Tuning an antibody against an AlpA family regulator from Comamonas

The most distinctive feature of this site is a tryptophan, a large aromatic side chain on a helix. Around it lie an acid, several basic residues and loops rich in proline. The target is an AlpA family transcriptional regulator from Comamonas, and the sequence used may be one domain of it.

Target: MTKPTNAENRIEPLVYTKAQLPAVVGLSKATIDNMRKDKKFPAPVVLGGRKVGWPVNVIKEWLASRPVATGIY

The binder was an antibody Fv with one heavy and one light chain, each numbered sequentially from its first residue.

Starting design: VH: EVQLVESGGGLVQPGGSLRLSCAASGYTSSYHTVNWVRQAPGKGLEWVGRILTYLGEAQYSGKFKGRFTISADTSKNTAYLQMNSLRAEDTAVYYCARRDFGGYSQKFVWGQGTLVTVSS VL: DIQMTQSPSSLSASVGDRVTITCRSSQSISYSLIGNLLEWYQQKPGKAPKLLIYKGSSLESGVPSRFSGSGSGTDFTLTISSLQPEDFATYYCFQYWGASNTFGQGTKVEIK

Modelled complex:
């Protein structure tokens, strides 16, 4: 019996963890941490105790609202 | 549900200023935007700009950059549109429209609109 | 700013007609991880706009199934399969990709 692929075995998350964010938004953990300090990245929600996460819809809306790059990047 | 009430409209002379308010009541989420949309008499809808309240970041249509400022006071659940150097062509009904991201539906909730008339 | 061009600007139709309205953006507003960042609105005089279609093709709750949306990339279509008396209104597309959002100029649907 072969293991399912990632697509076949994944549960679609409602919330991202901090560890998942770099792969989701294409920024390093250090960059995300700096943006959080500058209030340029959405704050997470508390999930319980000291656990936090970012709702998927919030991340999608944040990405959709980023300015389109102009000039040379 | 969220209800929105615009206020601050009225008659103003060219070159004048007005501040519109958009007060929200009912359930609100931490993650929302407040948009300003205007409609001149007999004309189409025109997006003015929005504030991403969870970041304090305002964004504008290029047409209004520099004359209009959007801000929010989250402690009062209120967003503002500051309009300066008003011209006759700014005469319109101004709507606020709120989009929350924490619920199932992410549709705009619209206010009733407030009329701004720029005339001598 | 992304330009949004609707066609036609107005049309006359009879009850029961099939009506098609198109909207073209100056650049793609479809993104595979986020979806089609386009909505269709109906507006009647003196009223705020009412959402019909979101994400290009999804029917909003409570909107009659005679309304449908299709398209991707730069070309989007709103269809009313059998026009009803309450459908005489002005229709707008709205794009919301990036930091600047845009309504199309509108399409007025009038009774013939």
């Amino acid at each position: 019996m072969t293991k399912p692929t990632n697509a076949e075995n994944r549960i679609e998350p409602l919330v991202y963890t901090k560890a998942q964010l770099p792969a989701v938004v294409g920024l390093s953990k250090a960059t995300i941490d700096n943006m959080r300090k500058d209030k340029k990245f959405p704050a997470p929600v508390v999930l319980g105790g000291r656990k936090v996460g970012w709702p998927v819809n919030v991340i999608k809306e944040w990405l959709a609202s980023r300015p389109v790059a102009t000039g040379i990047y | 549900e969220v209800q929105l009430v615009e206020s601050g409209g009225g008659l103003v002379q060219p070159g004048g200023s007005l501040r519109l308010s958009c007060a929200a009541s009912g359930y609100t989420s931490s993650y929302h935007t407040v948009n300003w949309v205007r409609q001149a008499p007999g004309k189409g809808l025109e997006w003015v700009g929005r504030i991403l309240t969870y970041l304090g970041e305002a964004q504008y249509s290029g047409k209004f950059k520099g004359r209009f400022t959007i801000s929010a006071d989250t402690s009062k659940n209120t967003a503002y549109l500051q309009m300066n150097s008003l011209r006759a062509e700014d005469t319109a009904v101004y709507y606020c429209a709120r989009r929350d991201f924490g619920g199932y539906s992410q549709k705009f909730v619209w206010g009733q609109g407030t009329l701004v008339t720029v005339s001598s | 700013d992304i330009q949004m061009t609707q066609s036609p600007s107005s049309l006359s139709a009879s009850v029961g007609d099939r009506v098609t309205i198109t909207c073209r953006s100056s650049q793609s507003i479809s993104y595979s991880l986020i979806g089609n960042l386009l909505e269709w609105y109906q507006q009647k005089p003196g009223k705020a706009p009412k959402l019909l279609i979101y994400k290009g093709s999804s029917l909003e709750s409570g909107v009659p199934s005679r309304f449908s949306g299709s398209g991707s990339g730069t070309d989007f279509t709103l269809t009313i399969s059998s026009l009803q008396p309450e459908d005489f209104a002005t229709y707008y597309c709205f794009q919301y990709w990036g930091a600047s959002n845009t309504f199309g100029q509108g399409t007025k649907v009038e009774i013939k």

No binding was measured here: every structure and every effect described is a computer prediction.

The tryptophan is W62 of the target, and the acid beside it is E61. In the starting model, heavy Y54 and L55 covered the target's loop at K40, F41 and P42. Heavy Y31 reached V45, P55 and V58, and its side chain hydrogen-bonded to the backbone of A43. Two salt bridges joined heavy R50 to E61 and heavy E57 to R66. The light chain lay along A64 and P67. Each candidate below was made from the parent sequence, meaning the best design so far, and its mutations were kept only if predicted binding improved.

The first candidate carried heavy Y54F/L55I/F101L, and its predicted binding was reduced. F54 still sat on P42 and also reached V58 and W62, I55 kept F41 and P42 but lost K40, and L101 held V58 and E61. These largely preserved contacts do not explain the loss, and the three mutations cannot be separated.

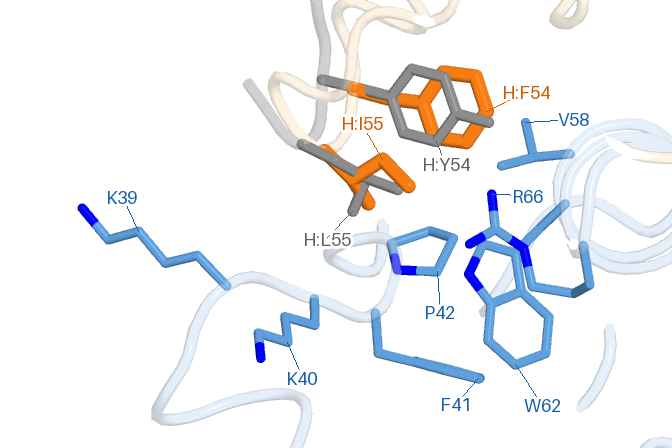
Heavy Y54F and L55I near target residues P42, V58 and W62, with the old side chains gray, the new ones orange and the target blue. These views use one predicted model apiece and draw its polar contacts as dashes; the description keeps to bonds found in a majority of the models.

Next came heavy Y31I with light G98Y, in the first heavy loop and the third light loop. Computed binding went down sharply. The parent's Y31 contacts and the backbone-to-backbone hydrogen bond between G98 and A64 could no longer be placed reliably. Swapping an aromatic ring for a smaller aliphatic chain may have hurt, but G98Y changed too.

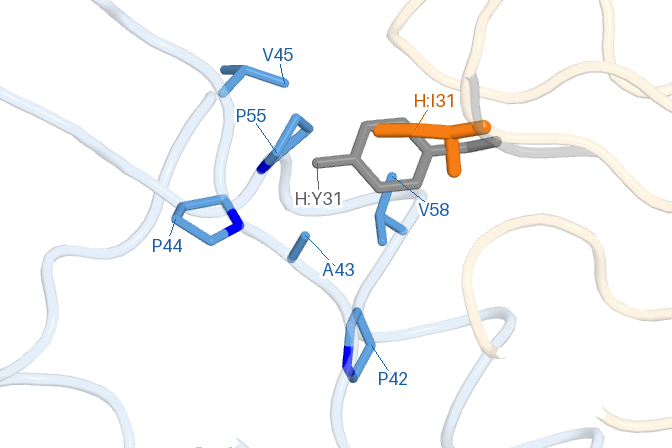
Heavy Y31I beside target residues A43, V45, P55 and V58.

Heavy E57Y/G103A followed, and it was predicted to diminish binding. In the parent, E57 formed a salt bridge with R66; Y57 kept only a hydrogen bond to that arginine. Losing the negative charge opposite a positive one probably contributed. G103, in the third heavy loop, had only grazed N57, and A103 made no lasting contact.

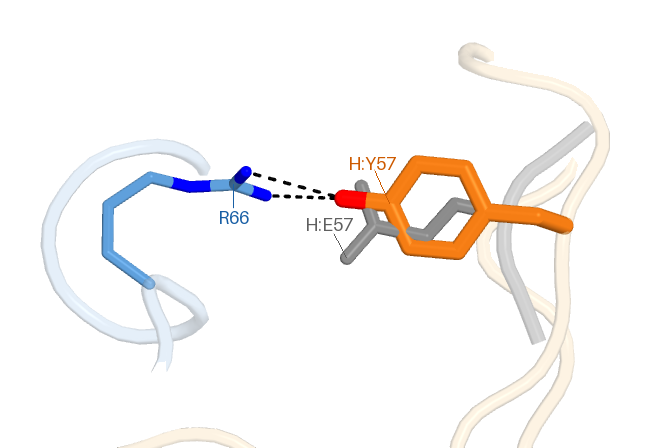
Heavy E57Y facing target residue R66.

In heavy Y31F/E57R, one mutation removed a hydroxyl and the other reversed a charge. The modelled interaction got much weaker, and neither new side chain settled into a dependable position. Placing arginine where E57 had faced R66 sets two positive charges against each other, a likely problem, although the pair does not isolate it.

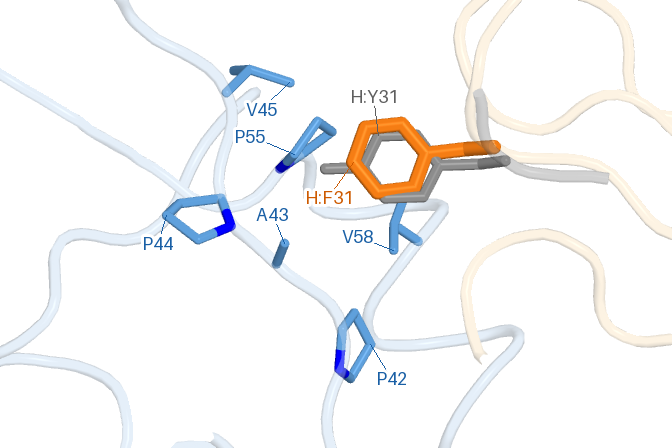
Heavy Y31F beside target residues A43, V45, P55 and V58.

The candidate with heavy R50W/L55T changed two positions in the second heavy loop, and predicted binding was greatly reduced. R50 had paired with E61, while L55 had covered K40 and F41; the model gave no trustworthy placement for either replacement. W50 cannot supply the lost positive charge and T55 is smaller and more polar than leucine, so either could plausibly be at fault.

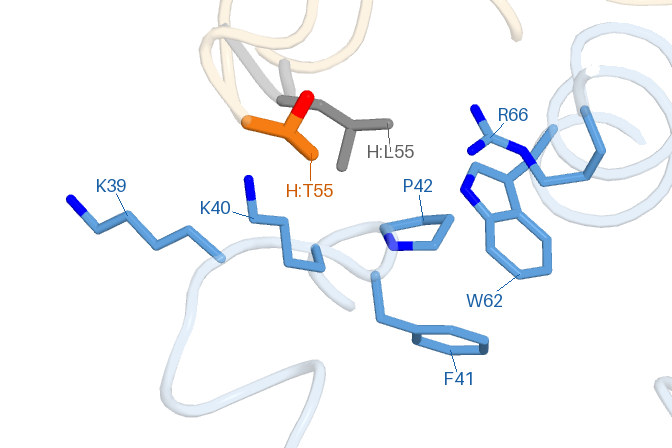
Heavy L55T near target residues K40, F41 and P42.

Heavy E57T was then combined with light W97H/G98T, and this candidate was predicted to diminish binding strongly. The parent's salt bridge to R66, the contact of W97 with A64 and the backbone bond from G98 to A64 all lost a reliable pose. Threonine carries no charge to answer R66, which may be part of the reason, but three mutations share the result.

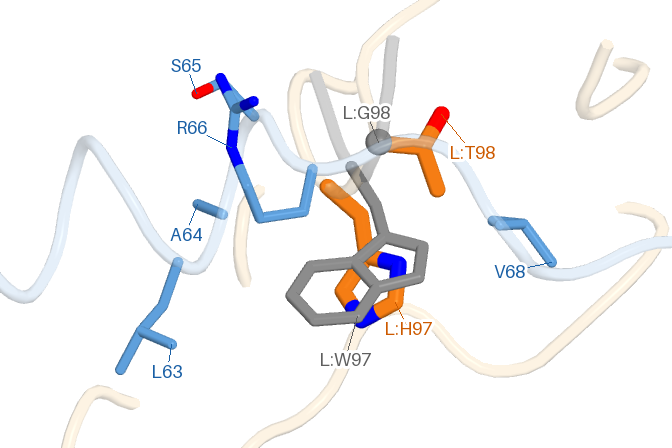
Light W97H and G98T near target residues A64 and V68, with the variant laid onto the earlier design's pose.

Another triple, heavy G56D/G103L with light Y96R, improved predicted binding, so all three mutations entered the parent sequence. R96 formed a salt bridge with E61, where Y96 had only brushed A64. L103 made a backbone hydrogen bond to N57, D56 lightly met K39, and the unchanged L55 gained P42 and W62. The opposite charges of R96 and E61 offer one plausible reason, but credit cannot be divided among the three.

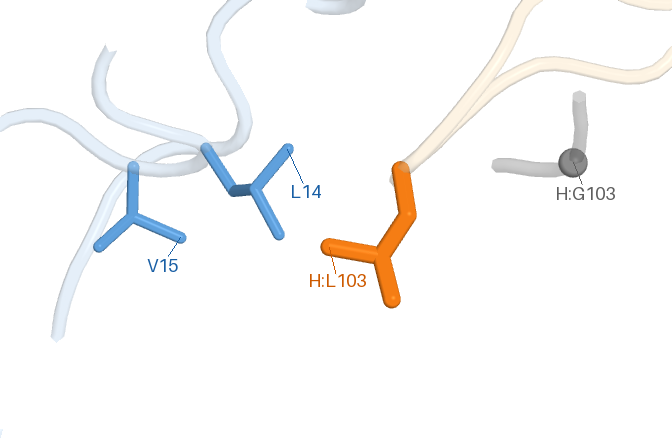
Heavy G103L near target residues L14 and V15, with the old binder laid onto the new pose.

Heavy Y31G/F101M was tried on this new parent, and computed binding fell steeply. G31 lost every steady contact that Y31 had made with A43, V45, P55 and V58, whereas M101 stayed on V58 and E61 as F101 had. The missing side chain at position 31 is the likelier cause, though the pair leaves some doubt.

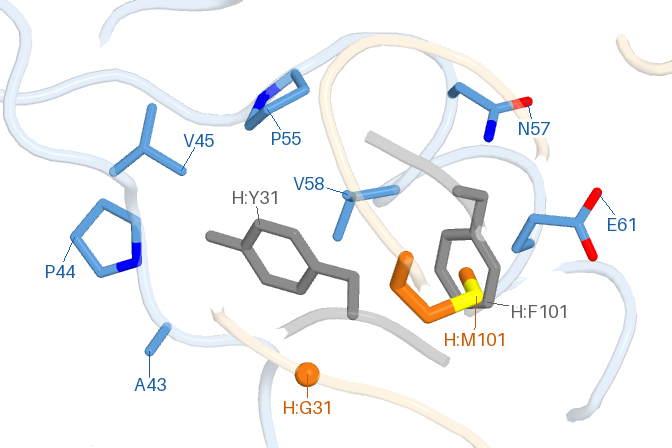
Heavy Y31G and F101M near target residues A43, V45, V58 and E61.

Heavy Y104T with light R96Y left predicted binding essentially unchanged, so the parent sequence stayed. Y96 gave up the salt bridge to E61 and only skimmed A64, while T104 touched L14 and N57 lightly. The salt bridge may therefore add little here, unless Y104T made up for its loss.

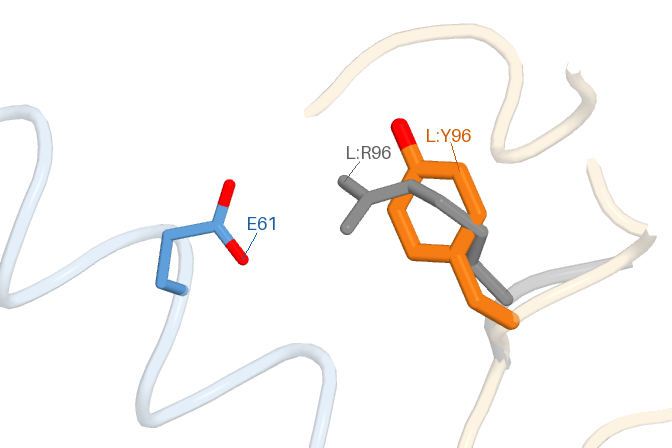
Light R96Y facing target residue E61.

Heavy L55I returned, this time with heavy K107T, and the modelled interaction got stronger. Both mutations were carried into the parent sequence. I55 touched the same K40, F41, P42 and W62 as L55, and position 107 met nothing on the target before or after. The gains lay elsewhere: Y54 reached W62, the backbone of light L33 hydrogen-bonded to K60, and light I34 rested on A64. Why these two mutations brought that about is not clear from the contacts.

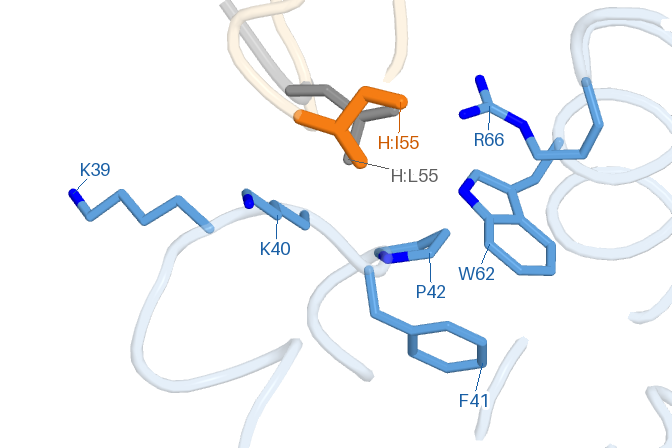
Heavy L55I near target residues K40, F41, P42 and W62.

With heavy Y54F and light W97L, predicted binding was about level with the parent. F54 kept P42 and W62 and added V58 and E61, and heavy R50 regained its salt bridge to E61, but heavy F101 lost V58. L97 gave up V68 for a light touch on A64. Gains and losses may have balanced.

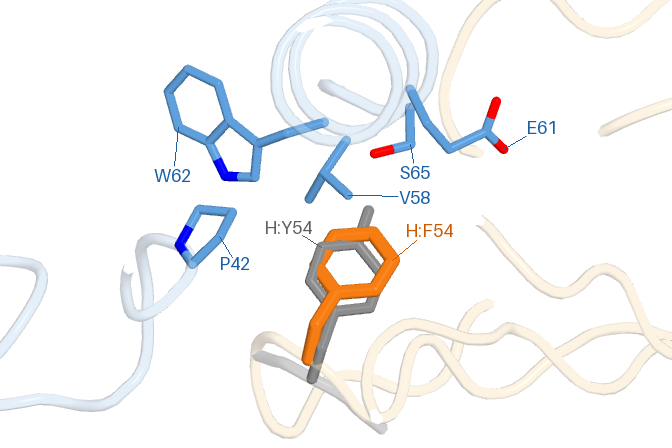
Heavy Y54F near target residues P42, V58, E61 and W62.

Heavy Y104I was paired with light G98D, and predicted binding was reduced. D98 kept the backbone bond to A64 and added contacts with V68, while I104 lost Y104's packing on L14 and only touched N57. Extra contacts, including a salt bridge from heavy R99 to E61, did not translate into a better prediction, and the contacts do not show why.

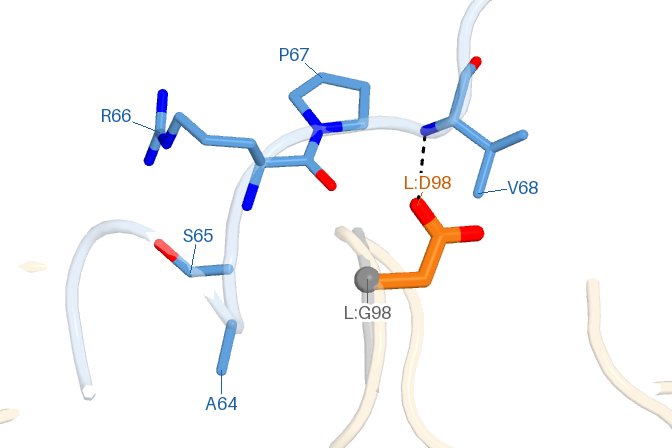
Light G98D near target residues A64, P67 and V68.

Heavy Y54F came back with light I34L, and computed binding held steady. F54 again covered P42, V58, E61 and W62. L34 touched K60 and L63 as well as A64, but the light L33 bond to K60 disappeared. Leucine and isoleucine are similar in size and greasiness, which fits the small effect.

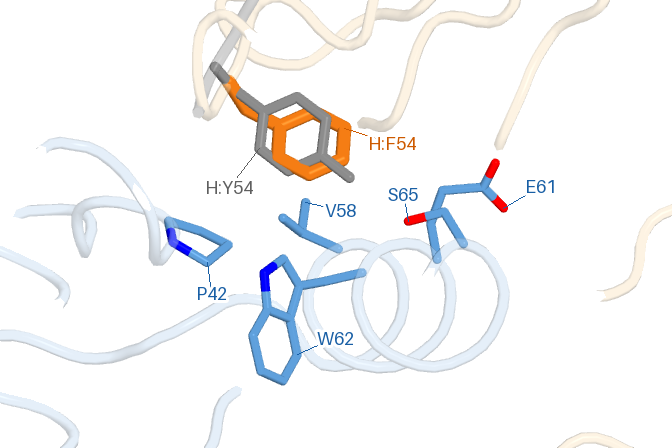
Heavy Y54F near target residues P42, V58, E61 and W62.

In heavy Q106V/light W97L, the outcome was again no real change. V106 packed against N57, where Q106 had only grazed E61, and L97 stayed on V68 just as W97 had. A nonpolar side chain of either kind seems able to serve at position 97.

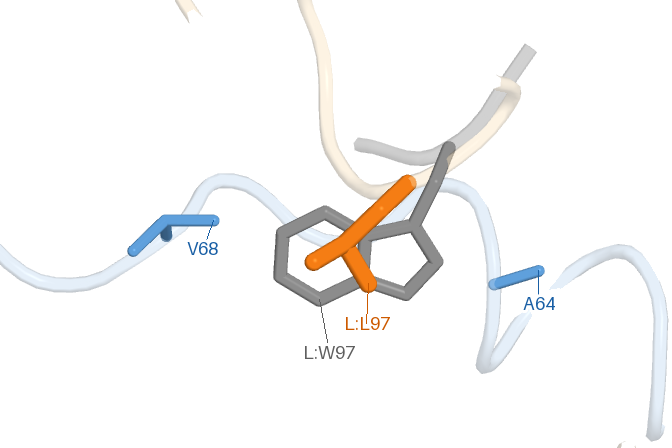
Light W97L near target residues A64 and V68.

Light S32P/I34L, both in the first light loop, also left predicted binding much as it was. Position 32 met nothing on the target with either residue, and L34 spread over K60, L63 and A64. That fits a swap between two similar greasy side chains.

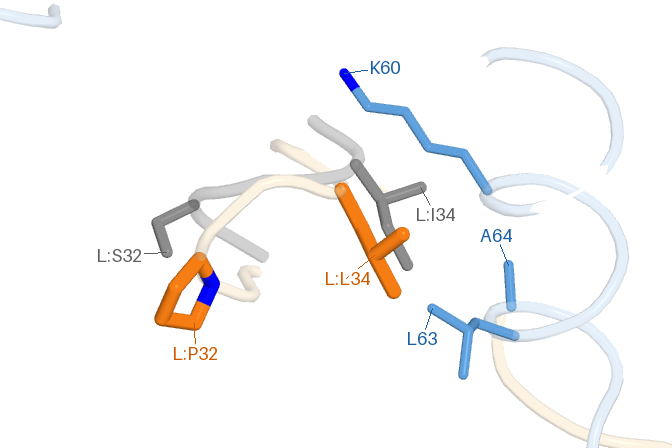
Light S32P and I34L near target residues K60, L63 and A64.

Heavy Y31F was tested once more, now with light L37F, and the prediction barely moved. F31 lost the hydrogen bond to A43 and the contact with P55 but held V45 and V58; F37 stayed on A64, as L37 had. The aromatic ring at position 31 may thus matter more than its hydroxyl.

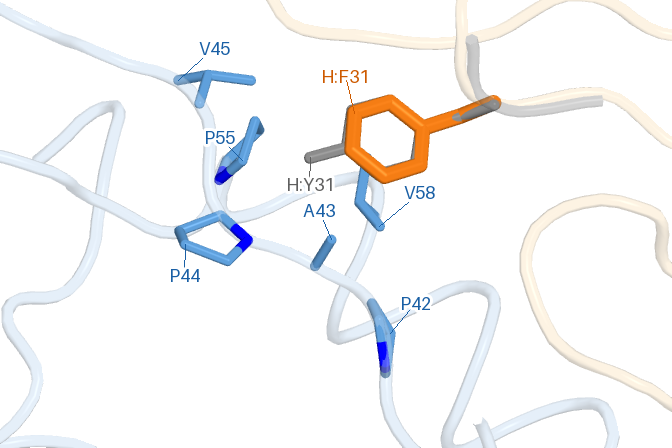
Heavy Y31F beside target residues A43, V45, P55 and V58.

The last candidate, heavy Y54W/L103I, was predicted to diminish binding severely. W54 touched P42, V58, E61 and W62, and I103 reached L14 and P55, yet I55 lost W62 and F101 lost V58. The bulkier tryptophan may have disturbed its neighbors, but L103I changed as well.

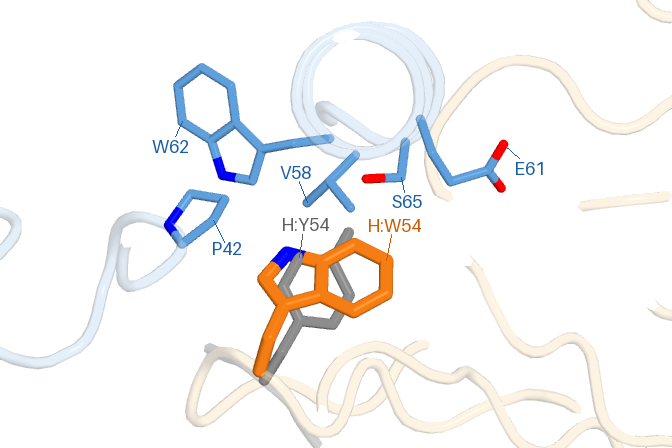
Heavy Y54W near target residues P42, V58, E61 and W62.

The best design overall was therefore the parent with heavy G56D/L55I/G103L/K107T and light Y96R. It was predicted to bind far better than the starting design, with moderate confidence in its modelled interface.

Final design: VH: EVQLVESGGGLVQPGGSLRLSCAASGYTSSYHTVNWVRQAPGKGLEWVGRILTYIDEAQYSGKFKGRFTISADTSKNTAYLQMNSLRAEDTAVYYCARRDFGLYSQTFVWGQGTLVTVSS VL: DIQMTQSPSSLSASVGDRVTITCRSSQSISYSLIGNLLEWYQQKPGKAPKLLIYKGSSLESGVPSRFSGSGSGTDFTLTISSLQPEDFATYYCFQRWGASNTFGQGTKVEIK

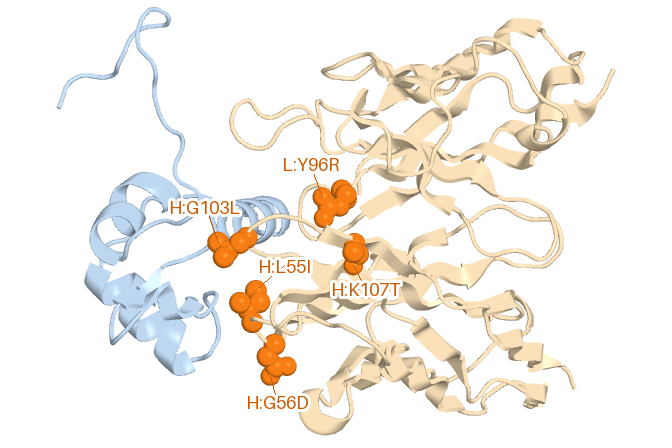
The whole final complex, with the target pale blue, the binder pale orange and the side chains that differ from the start as orange spheres.

For this target, the predictions favor an aromatic residue at heavy 31, against V45 and V58: phenylalanine was tolerated in the later parent, while isoleucine and glycine appeared only in candidates that lost badly. At heavy 54, tyrosine or phenylalanine suits P42 and W62; tryptophan is suspect. Heavy 55 favors a greasy, branched side chain over K40, F41, P42 and W62, with isoleucine in the best design and threonine in a poor pair. Heavy 57 should stay acidic to face R66, since tyrosine, arginine and threonine all came with losses. Heavy F101, on V58 and E61, is best left alone, as its replacements were seen only in losing candidates.

On the light chain, glycine at 98 is the safe choice beside A64, because tyrosine, threonine and aspartate all accompanied losses. Position 34 accepts isoleucine or leucine against A64, and position 97 accepts tryptophan or leucine, while histidine there is doubtful. Arginine at 96 can pair with E61 but does not look essential. Above all, avoid placing positive charge against R66 or stripping the ring from heavy 31. Most of these mutations were tested in company, so each lesson remains a lead rather than a proof.